# Nanobody substitutions against ZapA

The target is cell division protein ZapA from Alphaproteobacteria.

Target sequence: MAEVKIMVGGRQYAVHCRDGEEARLHQLAGMMSDRVNQVKTGSPGLTEVRQLLFAGLLLADTLSDKALEAPAPAAPAEPAAPPPPVDDPDTLAALAKLAERIEALGDSLAAQLSNA

Starting nanobody, numbered sequentially: EVQLVESGGGLVQPGGSLTLSCAASGFTLSLYAMAWYRQAPGKKRELVAGISSRGRTRYMDSVKGRFTISRDNAKNSVYLQMNSLRAEDTAVYYCAKLLSLYIDDEEFIHWGQGTLVTVSS

The two are predicted to dock like this:
């Protein structure tokens, strides 16, 4: 077991972590940090305890909404779907190839329609 | 800095309609709840309509079916469509940025300057 230093909202915290779980712990810290930053925006002078409390409430609100939506994948109006596919170069390349094939199909159809 | 600028207020006859607009800047609109409040002379400020970051809406009972809150995150704007206006709707209307619809601590609420709506014959 090792001590890992995580960053949440510009503050460092020490957490003891099972070997091999460090990447997951940093991922979870990032999720908390995003909410702390959301809480801090426009509200200077918040104490650390209040920042963490309200970040927790924002996460709990999200969790409560997911429990009401399960198992239906009815997306909220703004899809908060995991964005990692945007950063994945293989996924981006596949989407680009699909777009090319759709354009080629459309060009072929247009040529057929002008064939009188 | 957080800025909220309301527009669209004015004088209207009973039964008429108005659309209020709120232009937002200084924050990512899509991450926050937004609301319209109103305050008539001599009365407490009251929540009229709210919309969560995920698009869930709430309305005070007296405006349900007449008012519609909406948001356009791409335009950084929030709207209040007011139909079938009544004299009792006369007030200054304020756009507000909220942390969420459930949290009303003043330290998280940011107010616009307000726009006057007068419903009179």
């Amino acid at each position: 077991m090792a001590e890992v230093k995580i960053m949440v909202g510009g503050r460092q915290y020490a957490v003891h972590c099972r070997d091999g779980e460090e990447a997951r712990l940093h991922q979870l810290a990032g999720m908390m940090s995003d909410r702390v930053n959301q809480v801090k925006t426009g509200s200077p002078g918040l104490t650390e305890v209040r920042q963490l409390l309200f970040a927790g409430l924002l996460l709990a609100d999200t969790l409560s909404d997911k429990a009401l939506e399960a198992p239906a994948p009815a997306a909220p109006a703004e899809p908060a779907a995991p964005p990692p596919p945007v950063d994945d170069p293989d996924t981006l390349a596949a989407l680009a190839k699909l777009a090319e094939r759709i354009e080629a199909l459309g060009d072929s159809l247009a040529a057929q329609l002008s064939n009188a | 800095e957080v800025q909220l600028v309301e527009s669209g207020g004015g004088l209207v006859q009973p039964g008429g309609s108005l659309t209020l607009s709120c232009a937002a800047s200084g924050f990512t609109l899509s991450l926050y709840a937004m609301a319209w409040y109103r305050q008539a002379p001599g009365k407490k400020r009251e929540l009229v309509a709210g919309i969560s970051s995920r698009g869930r809406t709430r309305y005070m009972d007296s405006v349900k079916g007449r008012f519609t809150i909406s948001r356009d995150n791409a335009k950084n704007s929030v709207y209040l469509q007011m139909n079938s206006l009544r004299a009792e709707d006369t007030a200054v209307y304020y756009c507000a940025k909220l942390l969420s619809l459930y949290i009303d601590d003043e330290e998280f609420i940011h107010w616009g300057q307000g726009t006057l709506v007068t419903v009179s014959s």

All structures and outcomes described here are computational predictions about the binding interface, not measurements.

## Step 1: Phe108 to Val

In the starting design, the first reference, binder Phe108 in CDR3 rests against target Val39, Ser43, Leu46 and Phe54. Valine is predicted to be harmful and is dropped. The variant cannot be placed reliably on ZapA, perhaps because valine is too short to fill this largely hydrophobic patch.

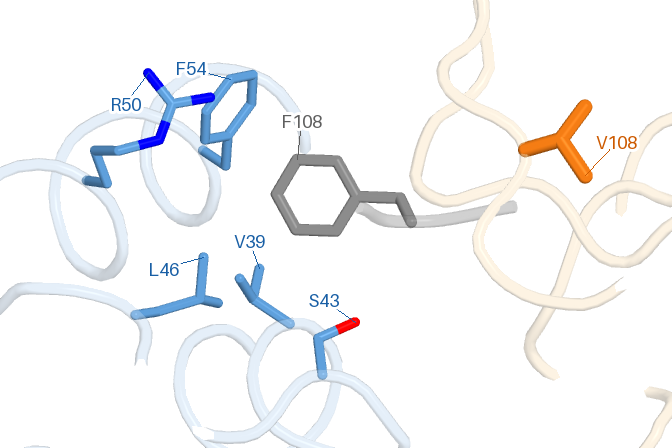
Phe108 (gray) to Val (orange), overlaid on the reference pose, with target Val39, Ser43, Leu46, Arg50 and Phe54 (blue). Only one of the repeated predictions is pictured each time, with dashes for its possible hydrogen bonds; some don't hold up in repeat predictions, and the text doesn't count them.

## Step 2: Arg56 to Trp

Binder Arg56 in CDR2 forms salt bridges with target Asp61 and Asp65. With tryptophan, the modelled interaction is about the same, and the reference stays. The ring only grazes target Asp65 and Pro84, the pose shifts, and binder Arg54 loses its bridge to Asp61. These charge pairs seem dispensable.

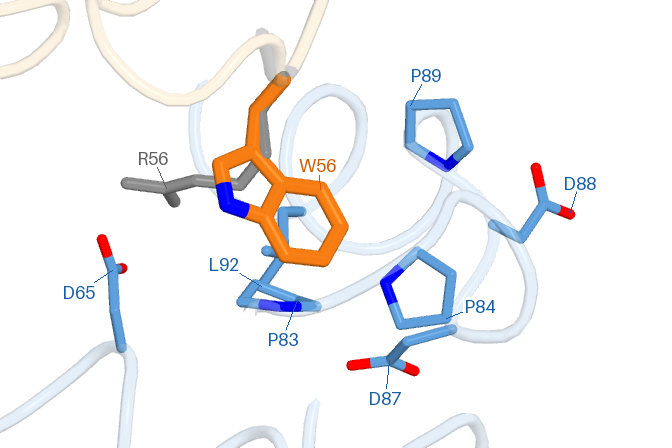
Arg56 to Trp in the new pose, near target Asp65, Pro84 and Asp87.

## Step 3: Glu107 to Ile

Binder Glu107 in CDR3 pairs with target Arg50, lies against Leu46 and hydrogen-bonds through its backbone to Ser43. The modelled interaction gets weaker with isoleucine, so glutamate stays. No dependable pose emerges, plausibly because a hydrocarbon cannot replace the salt bridge.

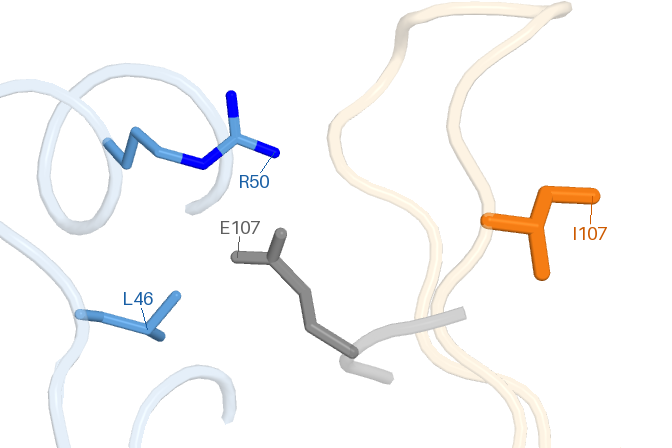
Glu107 to Ile, overlaid on the reference pose, with target Leu46 and Arg50.

## Step 4: Asp105 to Leu

Binder Asp105 in CDR3 also forms a salt bridge with target Arg50. Leucine is predicted to be harmful and is not kept. The binding geometry becomes uncertain. Leucine has a similar branched shape, so the missing charge is the likely cause.

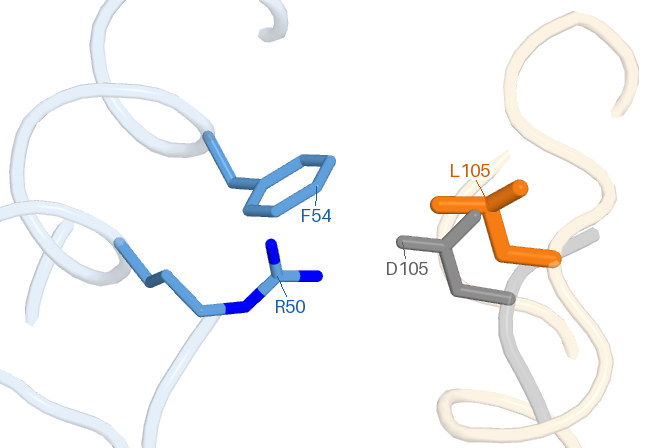
Asp105 to Leu, overlaid on the reference pose, with target Arg50 and Phe54.

## Step 5: Tyr32 to Thr and Arg54 to Tyr

Binder Tyr32 in CDR1 leans on target Gln38 and hydrogen-bonds to its backbone, while binder Arg54 in CDR2 bridges to target Asp61 and Asp65. Together the substitutions weaken the modelled interaction, and both are dropped. No reliable pose results, and either substitution could be responsible.

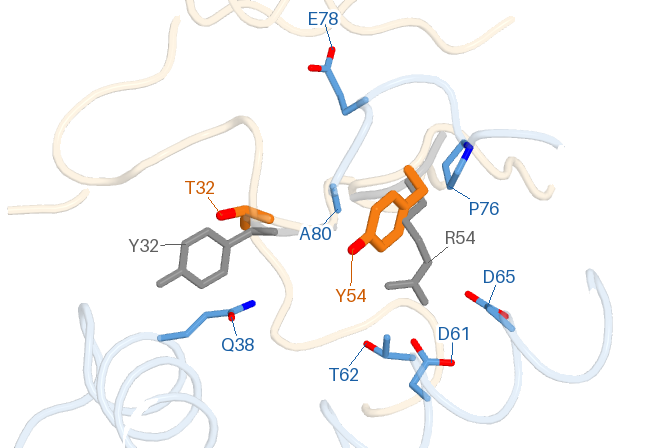
Tyr32 to Thr and Arg54 to Tyr, overlaid on the reference pose, near target Gln38, Asp61 and Asp65.

## Step 6: Ser100 to Leu

Binder Ser100 in CDR3 has no consistent contact with ZapA. Leucine is predicted to be helpful, and this variant becomes the reference. The new side chain settles against target Leu57, Leu58 and Asp61. The pose shifts, costing binder Tyr102 its packing against target Asp61 and binder Ile103 its contact with target Leu57. Covering the helix's exposed leucines probably outweighs those losses.

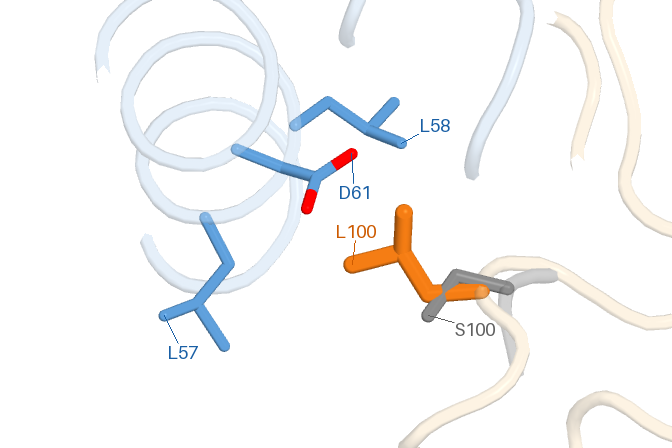
Ser100 to Leu, with target Leu57, Leu58 and Asp61.

## Step 7: Ile103 to Tyr

Binder Ile103 in CDR3 sits against target Phe54. Tyrosine makes the modelled interaction weaker, so isoleucine remains. The variant has no trustworthy placement; a long ring with a polar tip may not fit here.

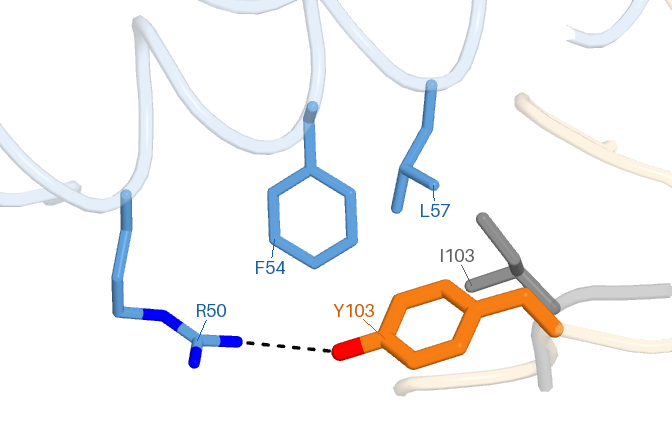
Ile103 to Tyr, with target Arg50, Phe54 and Leu57.

## Step 8: Asp105 to Tyr

Binder Asp105 still pairs with target Arg50. The substitution is predicted to be harmful and is discarded. Like leucine, tyrosine leaves the pose unresolved, which again suggests that the negative charge matters.

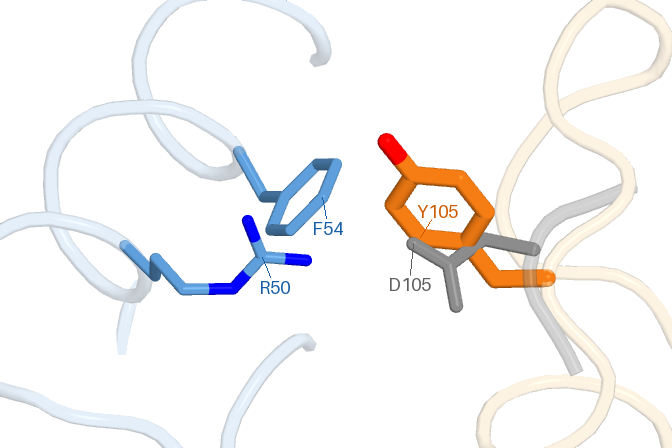
Asp105 to Tyr, with target Arg50 and Phe54.

## Step 9: Glu107 to Trp

Binder Glu107 contacts target Ser43, Leu46 and Arg50 as before. The modelled interaction gets weaker with tryptophan, and the reference is unchanged. No clear pose is found. Neither isoleucine nor this larger ring appears to compensate for the lost salt bridge.

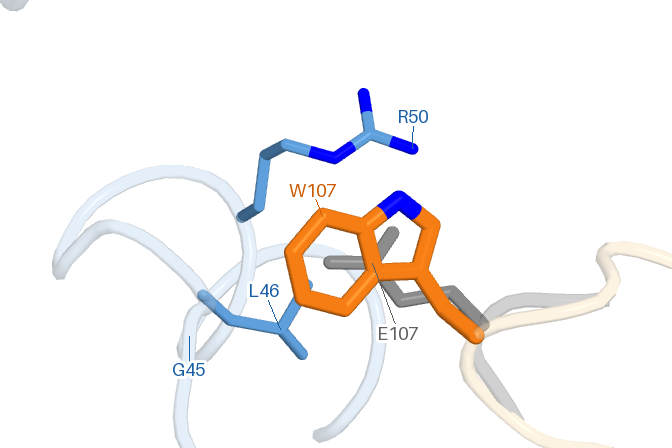
Glu107 to Trp, with target Gly45, Leu46 and Arg50.

## Step 10: Leu31 to Arg and Phe108 to Ile

Binder Leu31 in CDR1 touches target Gln38 and makes a backbone hydrogen bond to it. Binder Phe108 covers target Val39, Ser43, Leu46 and Phe54. The modelled interaction gets stronger, and both substitutions join Leu100 in the reference.

Arg31 keeps the old contacts and adds a hydrogen bond to target Gln38 and a salt bridge with Asp34, although it lies near the target's positive Arg35. Ile108 retains only target Leu46 and Phe54, while binder Asp105 gains packing against Phe54. The new polar contacts may explain the gain, and isoleucine may fill the patch better than valine, but neither substitution can be credited alone.

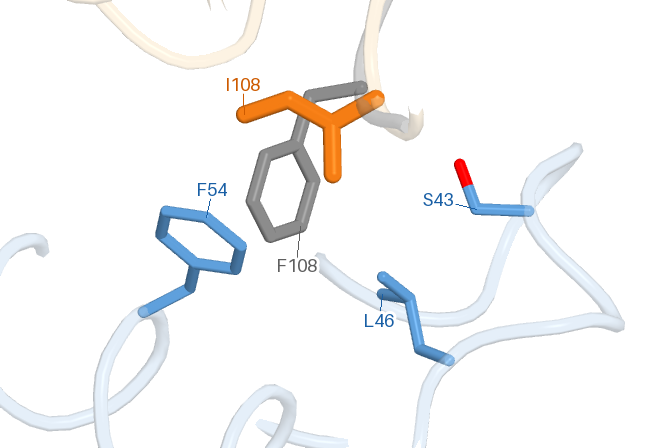
Phe108 to Ile in the new pose, with target Ser43, Leu46 and Phe54.

## Step 11: Arg54 to Ser

Binder Arg54 forms salt bridges with target Asp61 and Asp65. Serine is predicted to be harmless, but brings no gain and is not adopted. It just brushes Asp65, and binder His110 loses contact with target Gly42. As at position 56, the bridges seem to add little, possibly because water competes for these charges.

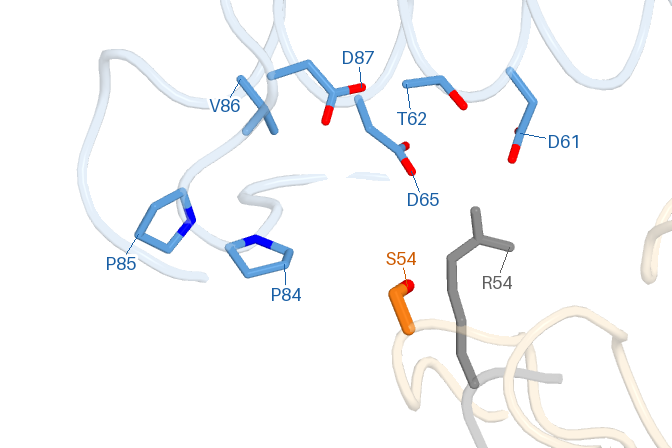
Arg54 to Ser, near target Asp61, Thr62 and Asp65.

## Step 12: Ser53 to Asp

Binder Ser53 in CDR2 makes no lasting target contact. Aspartate leaves the modelled interaction essentially unchanged, so serine stays. The new side chain also finds no partner, which probably explains the indifference, although binder His110 again parts from target Gly42.

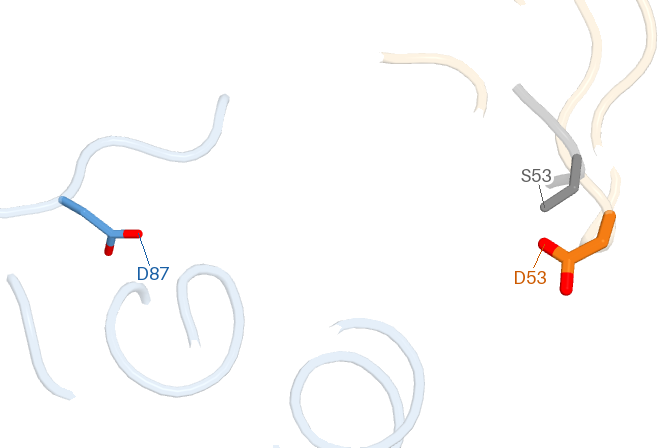
Ser53 to Asp, with target Asp87.

## Step 13: Leu100 to Lys

Binder Leu100 nestles against target Leu57, Leu58 and Asp61. Lysine is predicted to be very harmful and is rejected. The complex has no dependable arrangement. Despite the nearby aspartate, burying a charge against the target's leucines is probably costly.

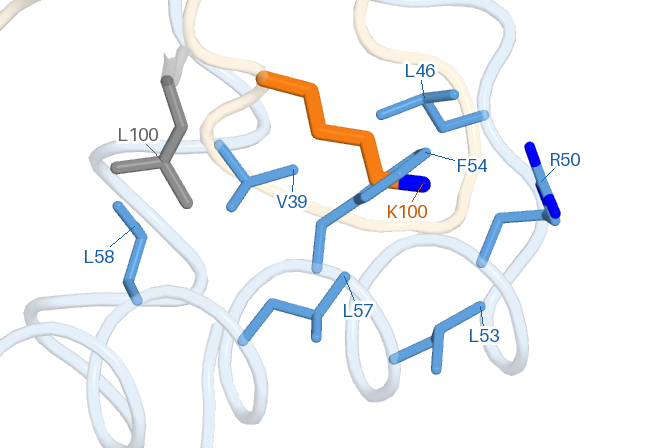
Leu100 to Lys, overlaid on the reference pose, with target residues including Phe54, Leu57 and Leu58.

## Step 14: Leu100 to Pro

Proline replaces the same binder leucine, which covers target Leu57, Leu58 and Asp61. The modelled interaction gets much weaker, and leucine is retained. The variant's placement is uncertain. Proline has less reach and restricts the backbone, so it may both lose packing and distort CDR3.

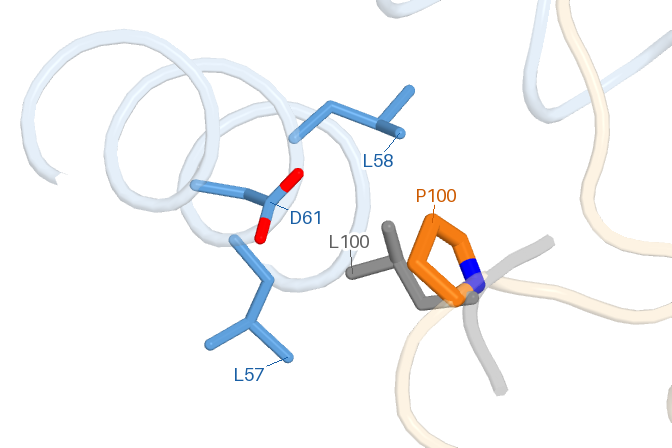
Leu100 to Pro, overlaid on the reference pose, with target Leu57, Leu58 and Asp61.

## Step 15: Ser53 to Asn

Binder Ser53 has no regular partner on ZapA. Asparagine is predicted to be harmless but no better, and the reference stands. Like aspartate, it forms no stable contact, and binder His110 lets go of target Gly42. Position 53 appears peripheral.

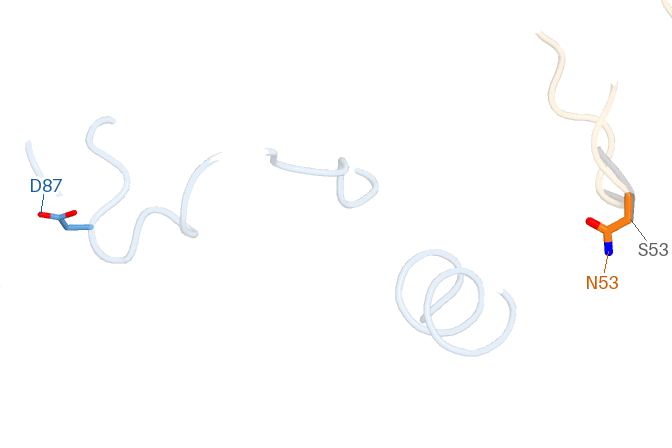
Ser53 to Asn, with target Asp87.

## Step 16: His110 to Asn

Binder His110 in CDR3 lies against Gly42 in a target loop and hydrogen-bonds to its backbone. With asparagine the modelled interaction gets stronger, making this the new reference. Asn110 makes the same contacts, so they do not explain the gain.

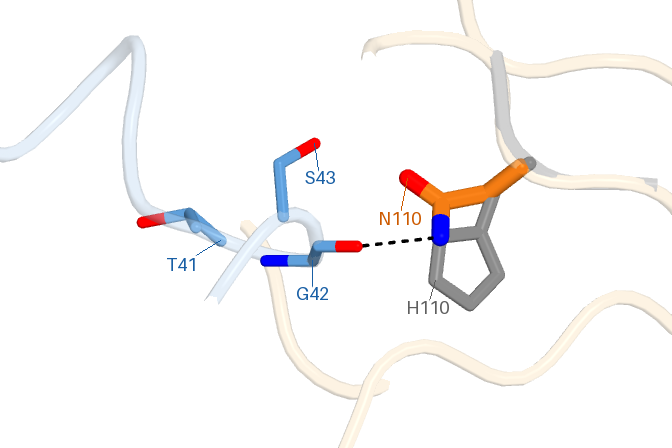
His110 to Asn, with target Thr41, Gly42 and Ser43.

## Step 17: Leu100 to Arg and Tyr102 to Phe

In the current reference, binder Leu100 touches target Leu58 and Asp61, and binder Tyr102 hydrogen-bonds to that aspartate. The pair is predicted to be very harmful, and neither is kept. No reliable pose is obtained. The lysine result points toward the charge at position 100, but losing the tyrosine hydroxyl may also contribute.

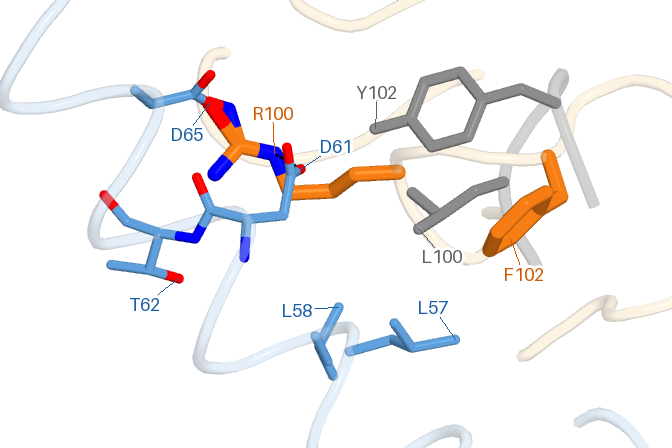
Leu100 to Arg and Tyr102 to Phe, near target Leu57, Leu58 and Asp61.

## The resulting design

The best variant in the series carries Leu31 to Arg, Ser100 to Leu, Phe108 to Ile and His110 to Asn. Its modelled interaction is much stronger than the starting design's, and its interface is predicted with moderate confidence.

Final sequence: EVQLVESGGGLVQPGGSLTLSCAASGFTLSRYAMAWYRQAPGKKRELVAGISSRGRTRYMDSVKGRFTISRDNAKNSVYLQMNSLRAEDTAVYYCAKLLLLYIDDEEIINWGQGTLVTVSS

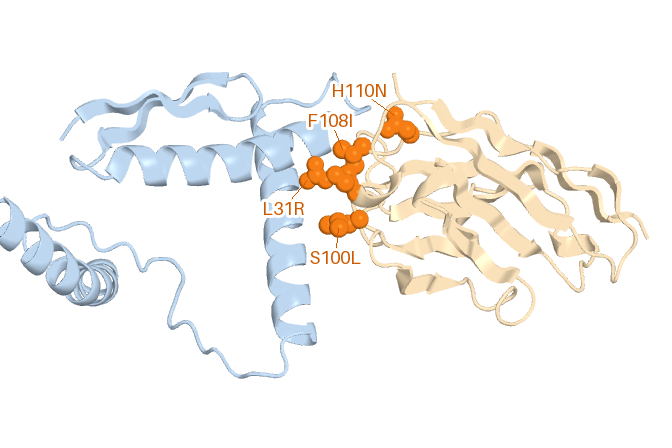
The final complex, with ZapA pale blue, the nanobody pale orange and the substituted side chains as orange spheres.

## What the predictions favor against ZapA

The predictions favor a CDR3 with aliphatic side chains at Leu99, Leu100, Ile103 and Ile108, together covering target Val39, Leu46, Phe54 and Leu58. They also favor acids at binder positions 105 and 107, facing target Arg50.

Polar contacts surround this core. Binder Arg31 and Tyr32 engage target Gln38, with Arg31 also reaching Asp34, and binder Tyr102 meets target Asp61. Binder Lys97 and Asn110 hydrogen-bond to the target backbone at Thr41 and Gly42, and asparagine is preferred to histidine at 110. CDR2 positions 53, 54 and 56 tolerate the single substitutions tried, without gain.

In the binder, the predictions argue most strongly against positive charge or proline at 100. They also disfavor hydrophobic or aromatic replacements at 105 and 107, tyrosine at 103, valine at 108, and Thr32 combined with Tyr54.